# Recognition of a PadR domain by a helical minibinder

An arginine on a loop of the target began a run of basic residues, which lay beside a tryptophan and several tyrosines. The target was the transcription regulator PadR N-terminal domain-containing protein from a Planctomycetota bacterium, and the binder was a 66-residue miniprotein. All structures and binding outcomes described here were computed, not measured.

Target: MNLQPLVLALLEGGPLYGYLIAQRARKKAGLKWEEGTLYPLLHKMERGGLVRSEWREAPGERRRKYYALTRSGHAALAGARTDWREQVKAVSRILLGGRHADAR

Starting binder: MDPHVRKQMLILLRHRDKDGLPPEYIREYLLDVVEKTEDPGQRAGLRRYYALFKADPEAVRRAVNA

Predicted complex (target, then binder):
């Protein structure tokens, strides 16, 4: 499964650091991501301009690297959602067979 | 080191070797694990790995493989 669209979606609500991204995936969808896969993906997404990182320091807390969507990241998310909706329609026609029998 | 953390460290180190992953991504992972580890003895051990990685990333490779 390509994790990139899911990471984009998790960041839509605002900046998160790596651990929180993984935690949100688990809480929302039961997805158990390998941190050894997630952190390199975040680096790749930053190199590709889909996210930007910034160091944030809250009072009493250590400095963390937060990731936020760029304008290109938001556009990629919108495209990924469109692609997913089209895939759901196509797959459903095969898996749910009888429901699209009247398609002309 | 917790077997899961060891596994993630080996994967991250491979990405560093193969793809040039900046060490800050590995440091951030270690710090997050330290903060989420509740057992004081395990947390202290992980803090030592973090400090070692910060000072000498290659020394951590030996420690993870031990």
């Amino acid at each position: 499964m390509n994790l990139q669209p899911l990471v984009l979606a998790l960041l839509e609500g605002g900046p998160l650091y790596g651990y929180l991204i993984a935690q949100r995936a688990r809480k929302k969808a039961g997805l158990k991501w390998e941190e050894g896969t997630l952190y390199p993906l975040l680096h790749k997404m930053e190199r590709g301009g889909l996210v930007r990182s910034e160091w944030r320091e809250a009072p009493g807390e250590r400095r963390r690297k937060y990731y936020a969507l760029t304008r290109s990241g938001h556009a990629a998310l919108a495209g990924a959602r469109t692609d997913w909706r089209e895939q759901v329609k196509a797959v459903s026609r095969i898996l749910l067979g009888g429901r699209h029998a009247d398609a002309r | 080191m917790d077997p899961h953390v060891r596994k993630q460290m080996l994967i991250l180190l491979r990405h560093r070797d193969k793809d040039g992953l900046p060490p800050e991504y590995i440091r951030e992972y270690l710090l997050d694990v330290v903060e989420k580890t509740e057992d004081p003895g395990q947390r202290a051990g992980l803090r030592r790995y973090y400090a070692l990685f910060k000072a000498d990333p290659e020394a951590v490779r030996r420690a993870v493989n031990a």

The binder's first helix lay along target Glu34, Glu35, Gly36 and Pro40. A loop crossed target His43, and the second helix faced target Tyr19, Tyr39, Trp55, Arg62, Arg64 and Lys65. Each mutant was made from the best design so far, the incumbent, and compared with it. All mutations were in the binder.

## H15N, E28K and Y29R

The thing to know about H15N, E28K and Y29R is that together they greatly weakened the predicted interaction. No reliable pose emerged. Binder His15 had touched target Pro40, Glu28 had paired with target Arg62, and Tyr29 had rested on target Glu35 and Tyr39. Added positive charge near the basic run was a plausible cause.

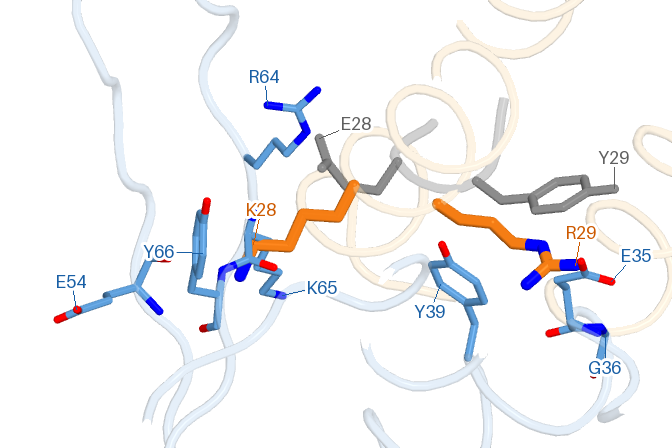
E28K and Y29R laid onto the earlier pose near target Tyr39, Arg64 and Lys65, with old side chains gray, new ones orange and target residues blue. Only one of the repeated predictions is pictured each time, with dashes for its possible hydrogen bonds; the text counts only contacts that most of the models share.

## K36A

In our computational screen, K36A was predicted to strengthen binding. Alanine kept the lysine's contact with target Tyr19, which binder Tyr29 now also reached. Shedding a flexible cation near the target's arginines may have helped. This mutant became the incumbent.

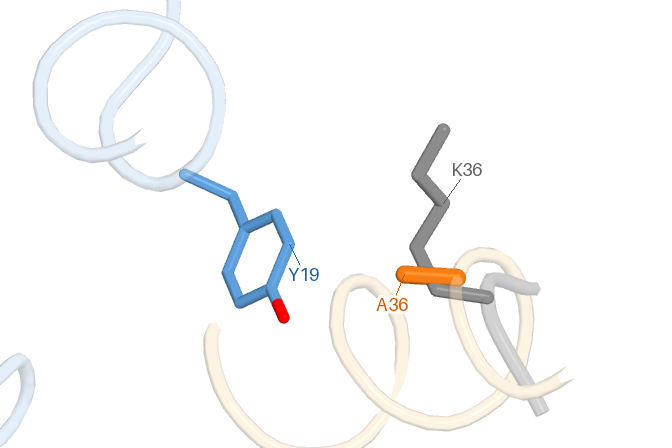
K36A beside target Tyr19.

## H4A and Q8L

H4A with Q8L likely disfavored complex formation strongly. Binder His4 had hydrogen-bonded to target Glu35, and Gln8 to target Glu34 and the backbone of Glu35 and Gly36. Neither new side chain could make such bonds, perhaps explaining why the mutant could not be placed with confidence.

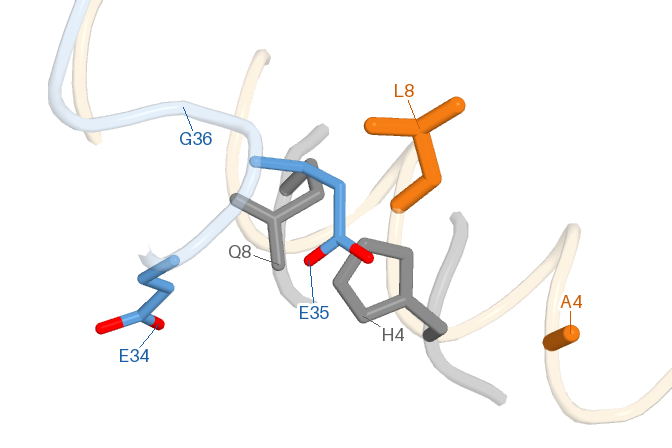
Q8L and H4A near target Glu34, Glu35 and Gly36.

## D19E

D19E left the predicted interaction about the same. Neither acid made a lasting contact with the target, so the extra methylene apparently mattered little. The incumbent stayed.

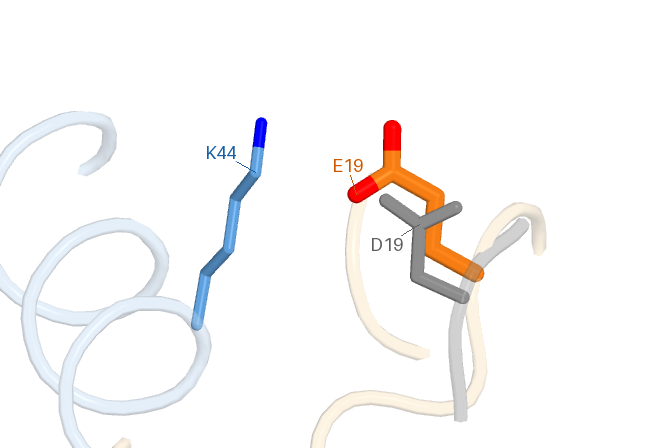
D19E near target Lys44.

## E28R and E35K

E28R with E35K was predicted to weaken binding sharply. Both binder glutamates had formed salt bridges with target Arg62, and binder Glu35 also with target Arg64. The reversals probably turned attraction into repulsion, and no dependable pose remained.

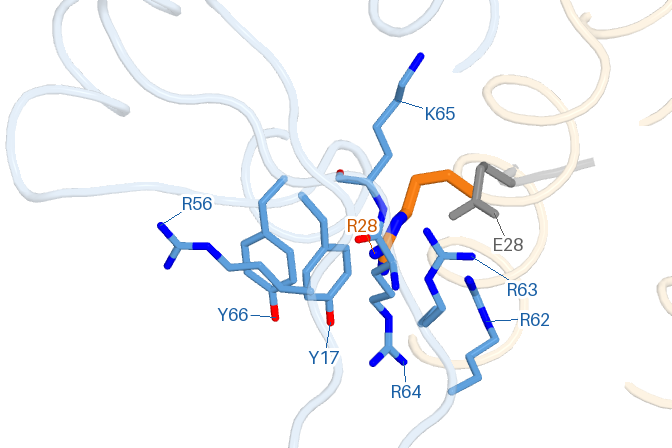
E28R laid onto the earlier pose near target Arg62, Arg64 and Lys65.

## L21Y

L21Y likely made complex formation much less favorable. Binder Leu21 had nestled against target Pro40 and His43, whereas tyrosine found no steady partner. The binder shifted, losing first-helix bonds to target Glu34 and Glu35, which suggested that the ring did not fit.

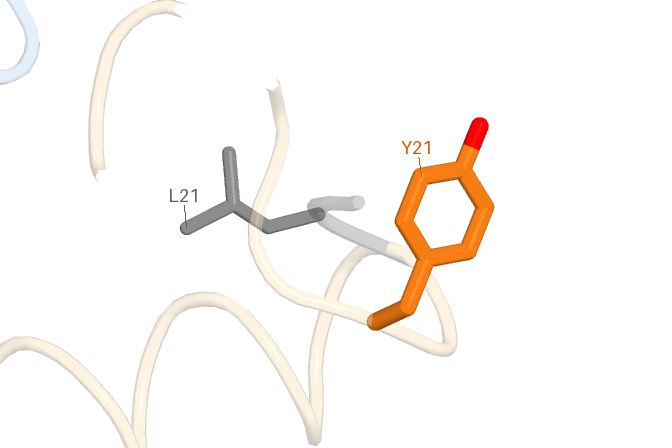
L21Y, with the old binder laid onto the new pose and no target residue close enough to draw.

## H4R, K7N and I11N

Together, H4R, K7N and I11N greatly weakened the modelled interaction. Binder Arg4 gained a salt bridge to target Glu35, but Asn7 lost the lysine's bridge to target Glu34. Asn11 still touched target Gly36, though with a more polar surface than isoleucine. The new bridge apparently could not offset the other changes.

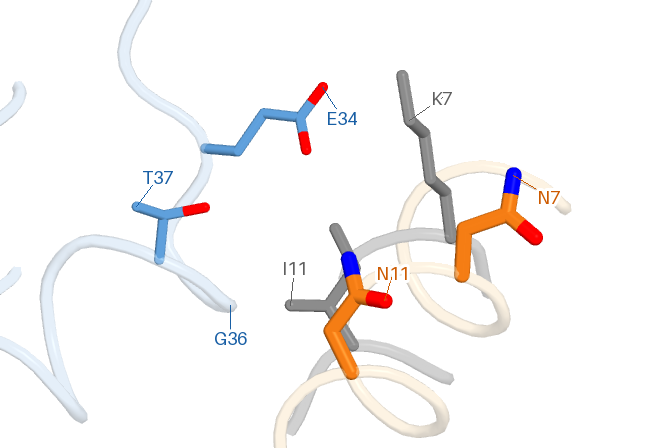
I11N and K7N near target Glu34, Gly36 and Thr37.

## L21V

In our screen, L21V was predicted to weaken binding severely. The shorter valine lost touch with target Pro40 and His43, and binder Tyr25 lost hydrogen bonds to target His43 and Glu46. Taken with L21Y, this implied a need for leucine's particular reach and shape.

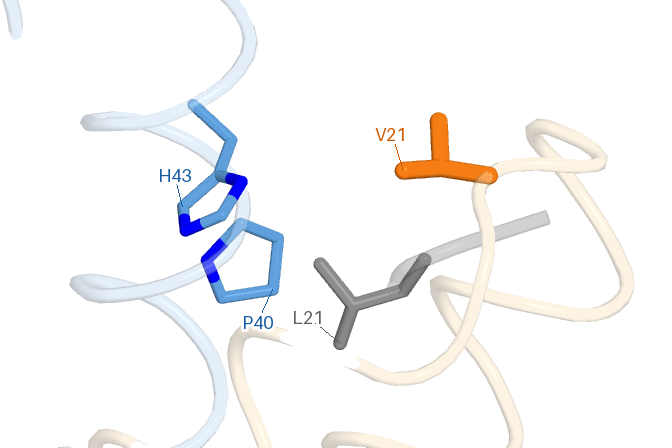
L21V beside target Pro40 and His43.

## H4L

H4L likely disfavored complex formation. Leucine could not replace the histidine's hydrogen bond to target Glu35 and made no stable contact of its own. A nonpolar group seemed poorly suited to this acidic edge.

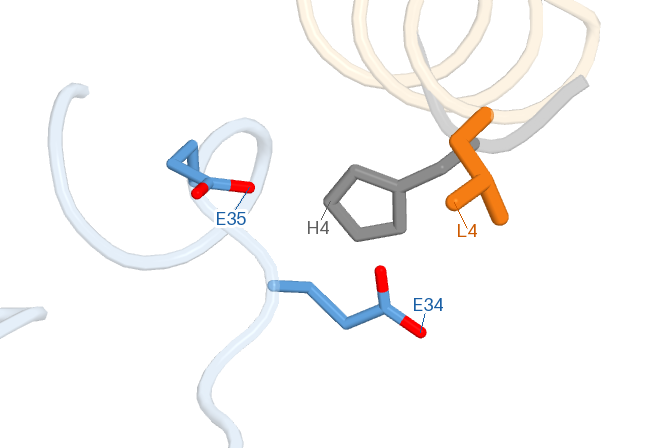
H4L near target Glu34 and Glu35.

## P22L

The thing to know about P22L is that it greatly weakened the predicted interaction. Binder Pro22 had leaned on target His43, but leucine did not, and contacts rearranged along both helices. Proline's rigid ring may have held the loop in shape.

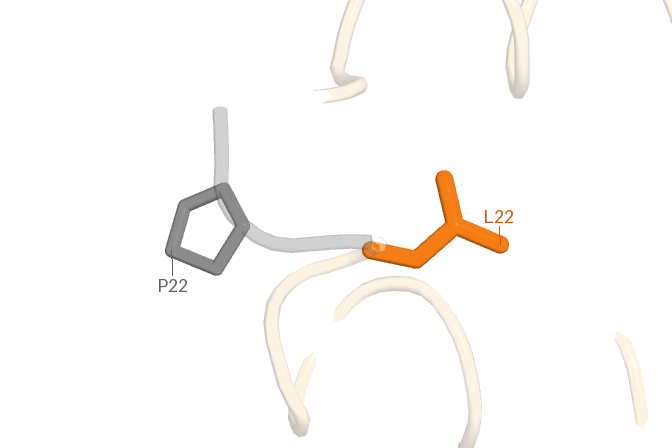
P22L, with the old binder laid onto the new pose and no target residue within drawing range.

## L12K, D32N and E35P

L12K, D32N and E35P together were predicted to weaken binding drastically. No credible pose was found. Binder Leu12 had covered target Gly36 and Pro40, while Asp32 and Glu35 had paired with target Arg62 and Arg64. Lost packing, lost charge and a proline within a helix could each have contributed.

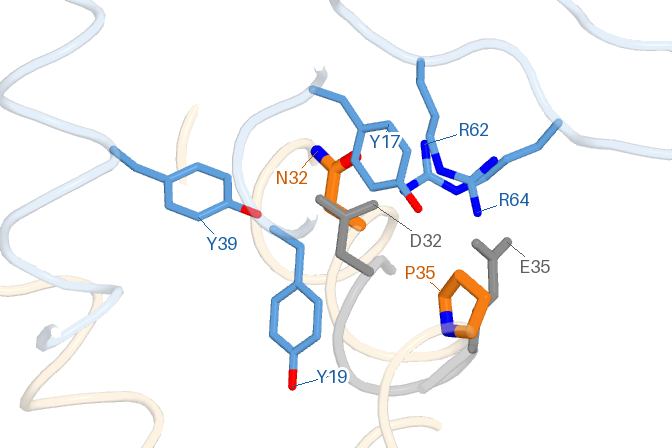
D32N and E35P laid onto the earlier pose near target Tyr39, Arg62 and Arg64.

## E35Q

E35Q likely left complex formation about as favorable as before. Glutamine gave up the salt bridges to target Arg62 and Arg64 but still lay against both residues. Charge here seemed dispensable, perhaps because binder Asp32 still engaged the same arginines. The mutation was not kept.

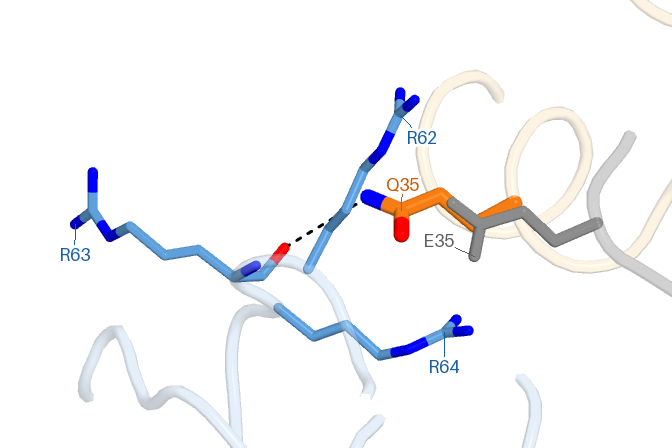
E35Q beside target Arg62, Arg63 and Arg64.

## L12E

L12E weakened the modelled interaction by a wide margin, leaving no trustworthy pose. Where leucine had covered target Gly36 and Pro40, a carboxylate would have faced a nonpolar surface close to the target's own glutamates, probably a costly setting.

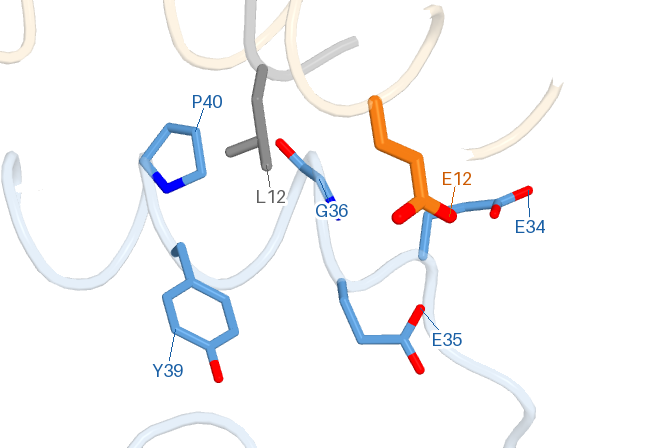
L12E laid onto the earlier pose near target Glu35, Gly36 and Pro40.

## H15I and D32Q

In our screen, H15I with D32Q was predicted to weaken binding. Binder Ile15 kept the contact with target Pro40. Gln32 touched target Tyr19 and Tyr39 but lost the aspartate's hydrogen bond to Tyr39 and its salt bridges to target Arg62 and Arg64. That loss was the likelier cause, though it was not tested alone.

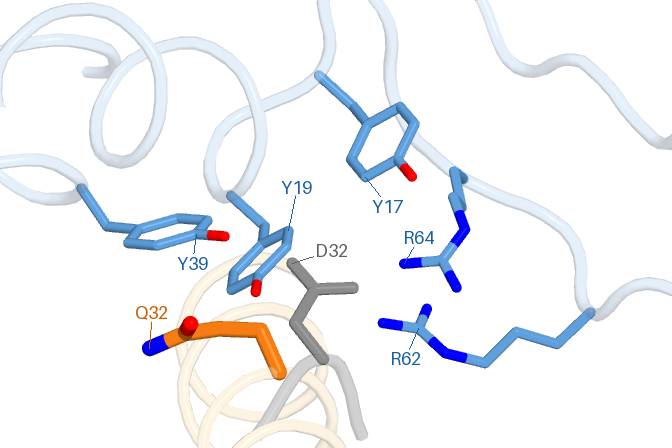
D32Q among target Tyr19, Tyr39, Arg62 and Arg64.

## H15M, L30F and D39S

H15M, L30F and D39S together likely left complex formation essentially unaffected. Binder Met15 reached target Gly36 as well as Pro40, while binder positions 30 and 39 stayed out of regular contact. Binder Lys7 and Gln8 traded target Glu34 for Glu35. The incumbent was retained.

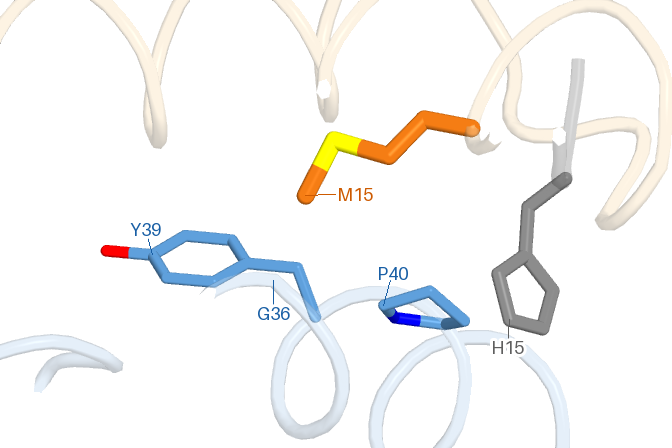
H15M over target Gly36, Tyr39 and Pro40.

## K7R, P22D and Y25D

The combination of K7R, P22D and Y25D greatly weakened the predicted interaction. Binder Arg7 preserved the bridge to target Glu34, but Asp22 lost the proline's contact with target His43. Asp25 exchanged the tyrosine's hydrogen bonds to target His43, Glu46 and Lys65 for a salt bridge to Lys65. Given P22L, losing the proline may have sufficed.

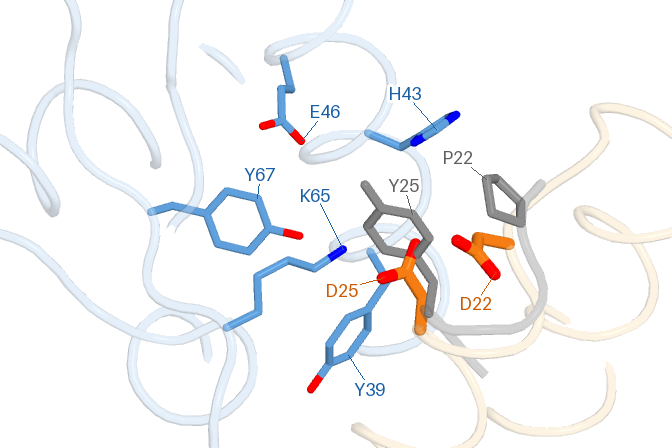
Y25D and P22D near target His43, Glu46 and Lys65.

## L21T and P22H

L21T with P22H was predicted to weaken binding markedly. Neither new residue held on to the target, so the loop's grip on target Pro40 and His43 was lost and the binder moved. This agreed with the single mutations at both positions.

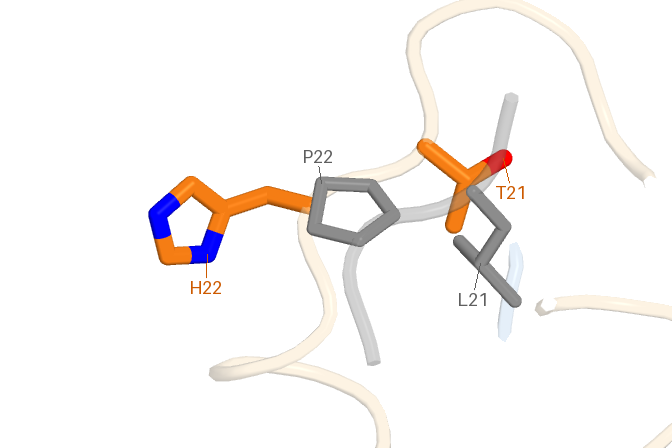
L21T and P22H, with the old binder laid onto the new pose and no target residue near enough to show.

## H15F and E35D

H15F with E35D likely favored complex formation. Binder Phe15 covered target Gly36 as well as Pro40, and the shorter Asp35 kept the salt bridges to target Arg62 and Arg64. The first helix lost its His4 hydrogen bond and turned from target Glu34 to Glu35, but similar changes had accompanied Ile15 and Met15 without benefit. Broader packing or a less flexible acid may have helped, and both mutations entered the incumbent.

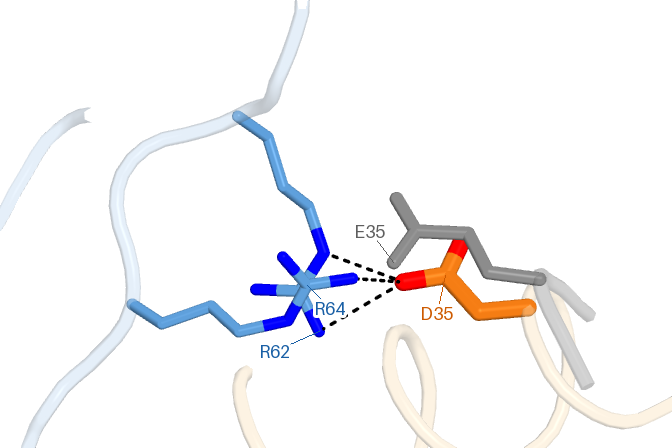
E35D facing target Arg62 and Arg64.

## Y25D, R27E and E28D

The thing to know about Y25D, R27E and E28D is that together they strengthened the predicted interaction. Binder Asp25 traded the tyrosine's contacts around target His43 for a salt bridge to target Lys65. Asp28 retained contacts with target Trp55, Arg62 and the Lys65 backbone. Arg27 had only grazed target Trp55, and Glu27 had no steady partner. A more negative helix plausibly suited the basic run, and Y25D proved tolerable here, with Pro22 intact. All three were kept.

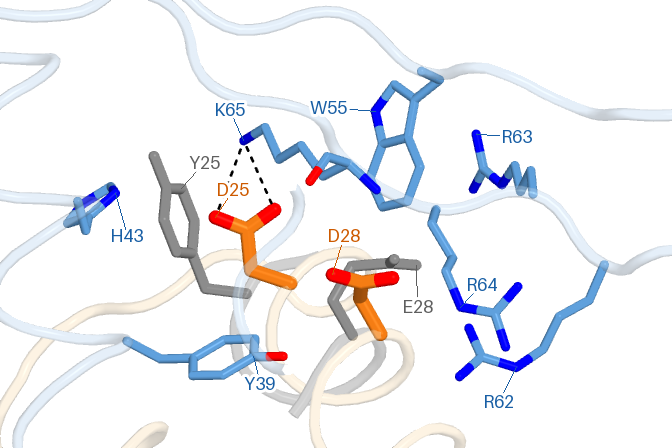
E28D and Y25D near target Trp55, Arg62 and Lys65.

## What the target wanted

The last mutant was the best overall, carrying H15F, Y25D, R27E, E28D, E35D and K36A. Its interface was modelled with confidence, and its predicted binding was far better than that of the starting design.

Final binder: MDPHVRKQMLILLRFRDKDGLPPEDIEDYLLDVVDATEDPGQRAGLRRYYALFKADPEAVRRAVNA

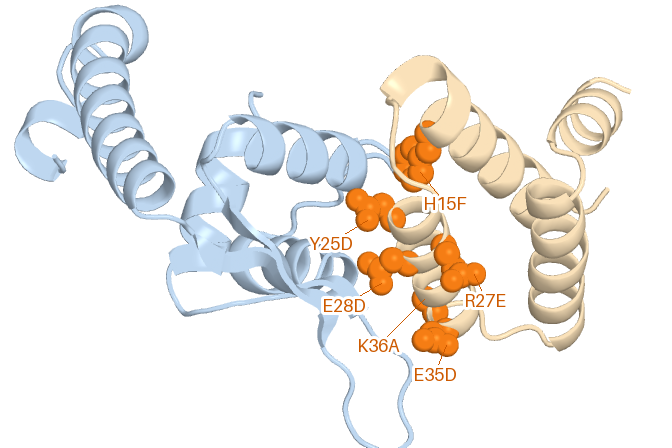
The final complex, with the target pale blue, the binder pale orange and side chains that differ from the start as orange spheres.

The predictions favored an acidic second helix, with aspartates at binder positions 25, 28, 32 and 35 facing target Arg62, Arg64 and Lys65, although these were never credited individually and position 35 tolerated glutamine. Alanine was preferred to lysine at binder position 36, beside target Tyr19.

Around target Gly36, Tyr39, Pro40 and His43, the models favored fitted nonpolar side chains: binder Leu21 and Pro22 most clearly, Leu12 over glutamate, and possibly Phe15. At the target's acidic edge they favored hydrogen-bond donors such as binder Lys7 and Gln8.

The changes the predictions argued against were new cations facing the basic run, charge at binder position 12, replacement of Leu21 or Pro22, and loss of polar groups facing target Glu34 and Glu35.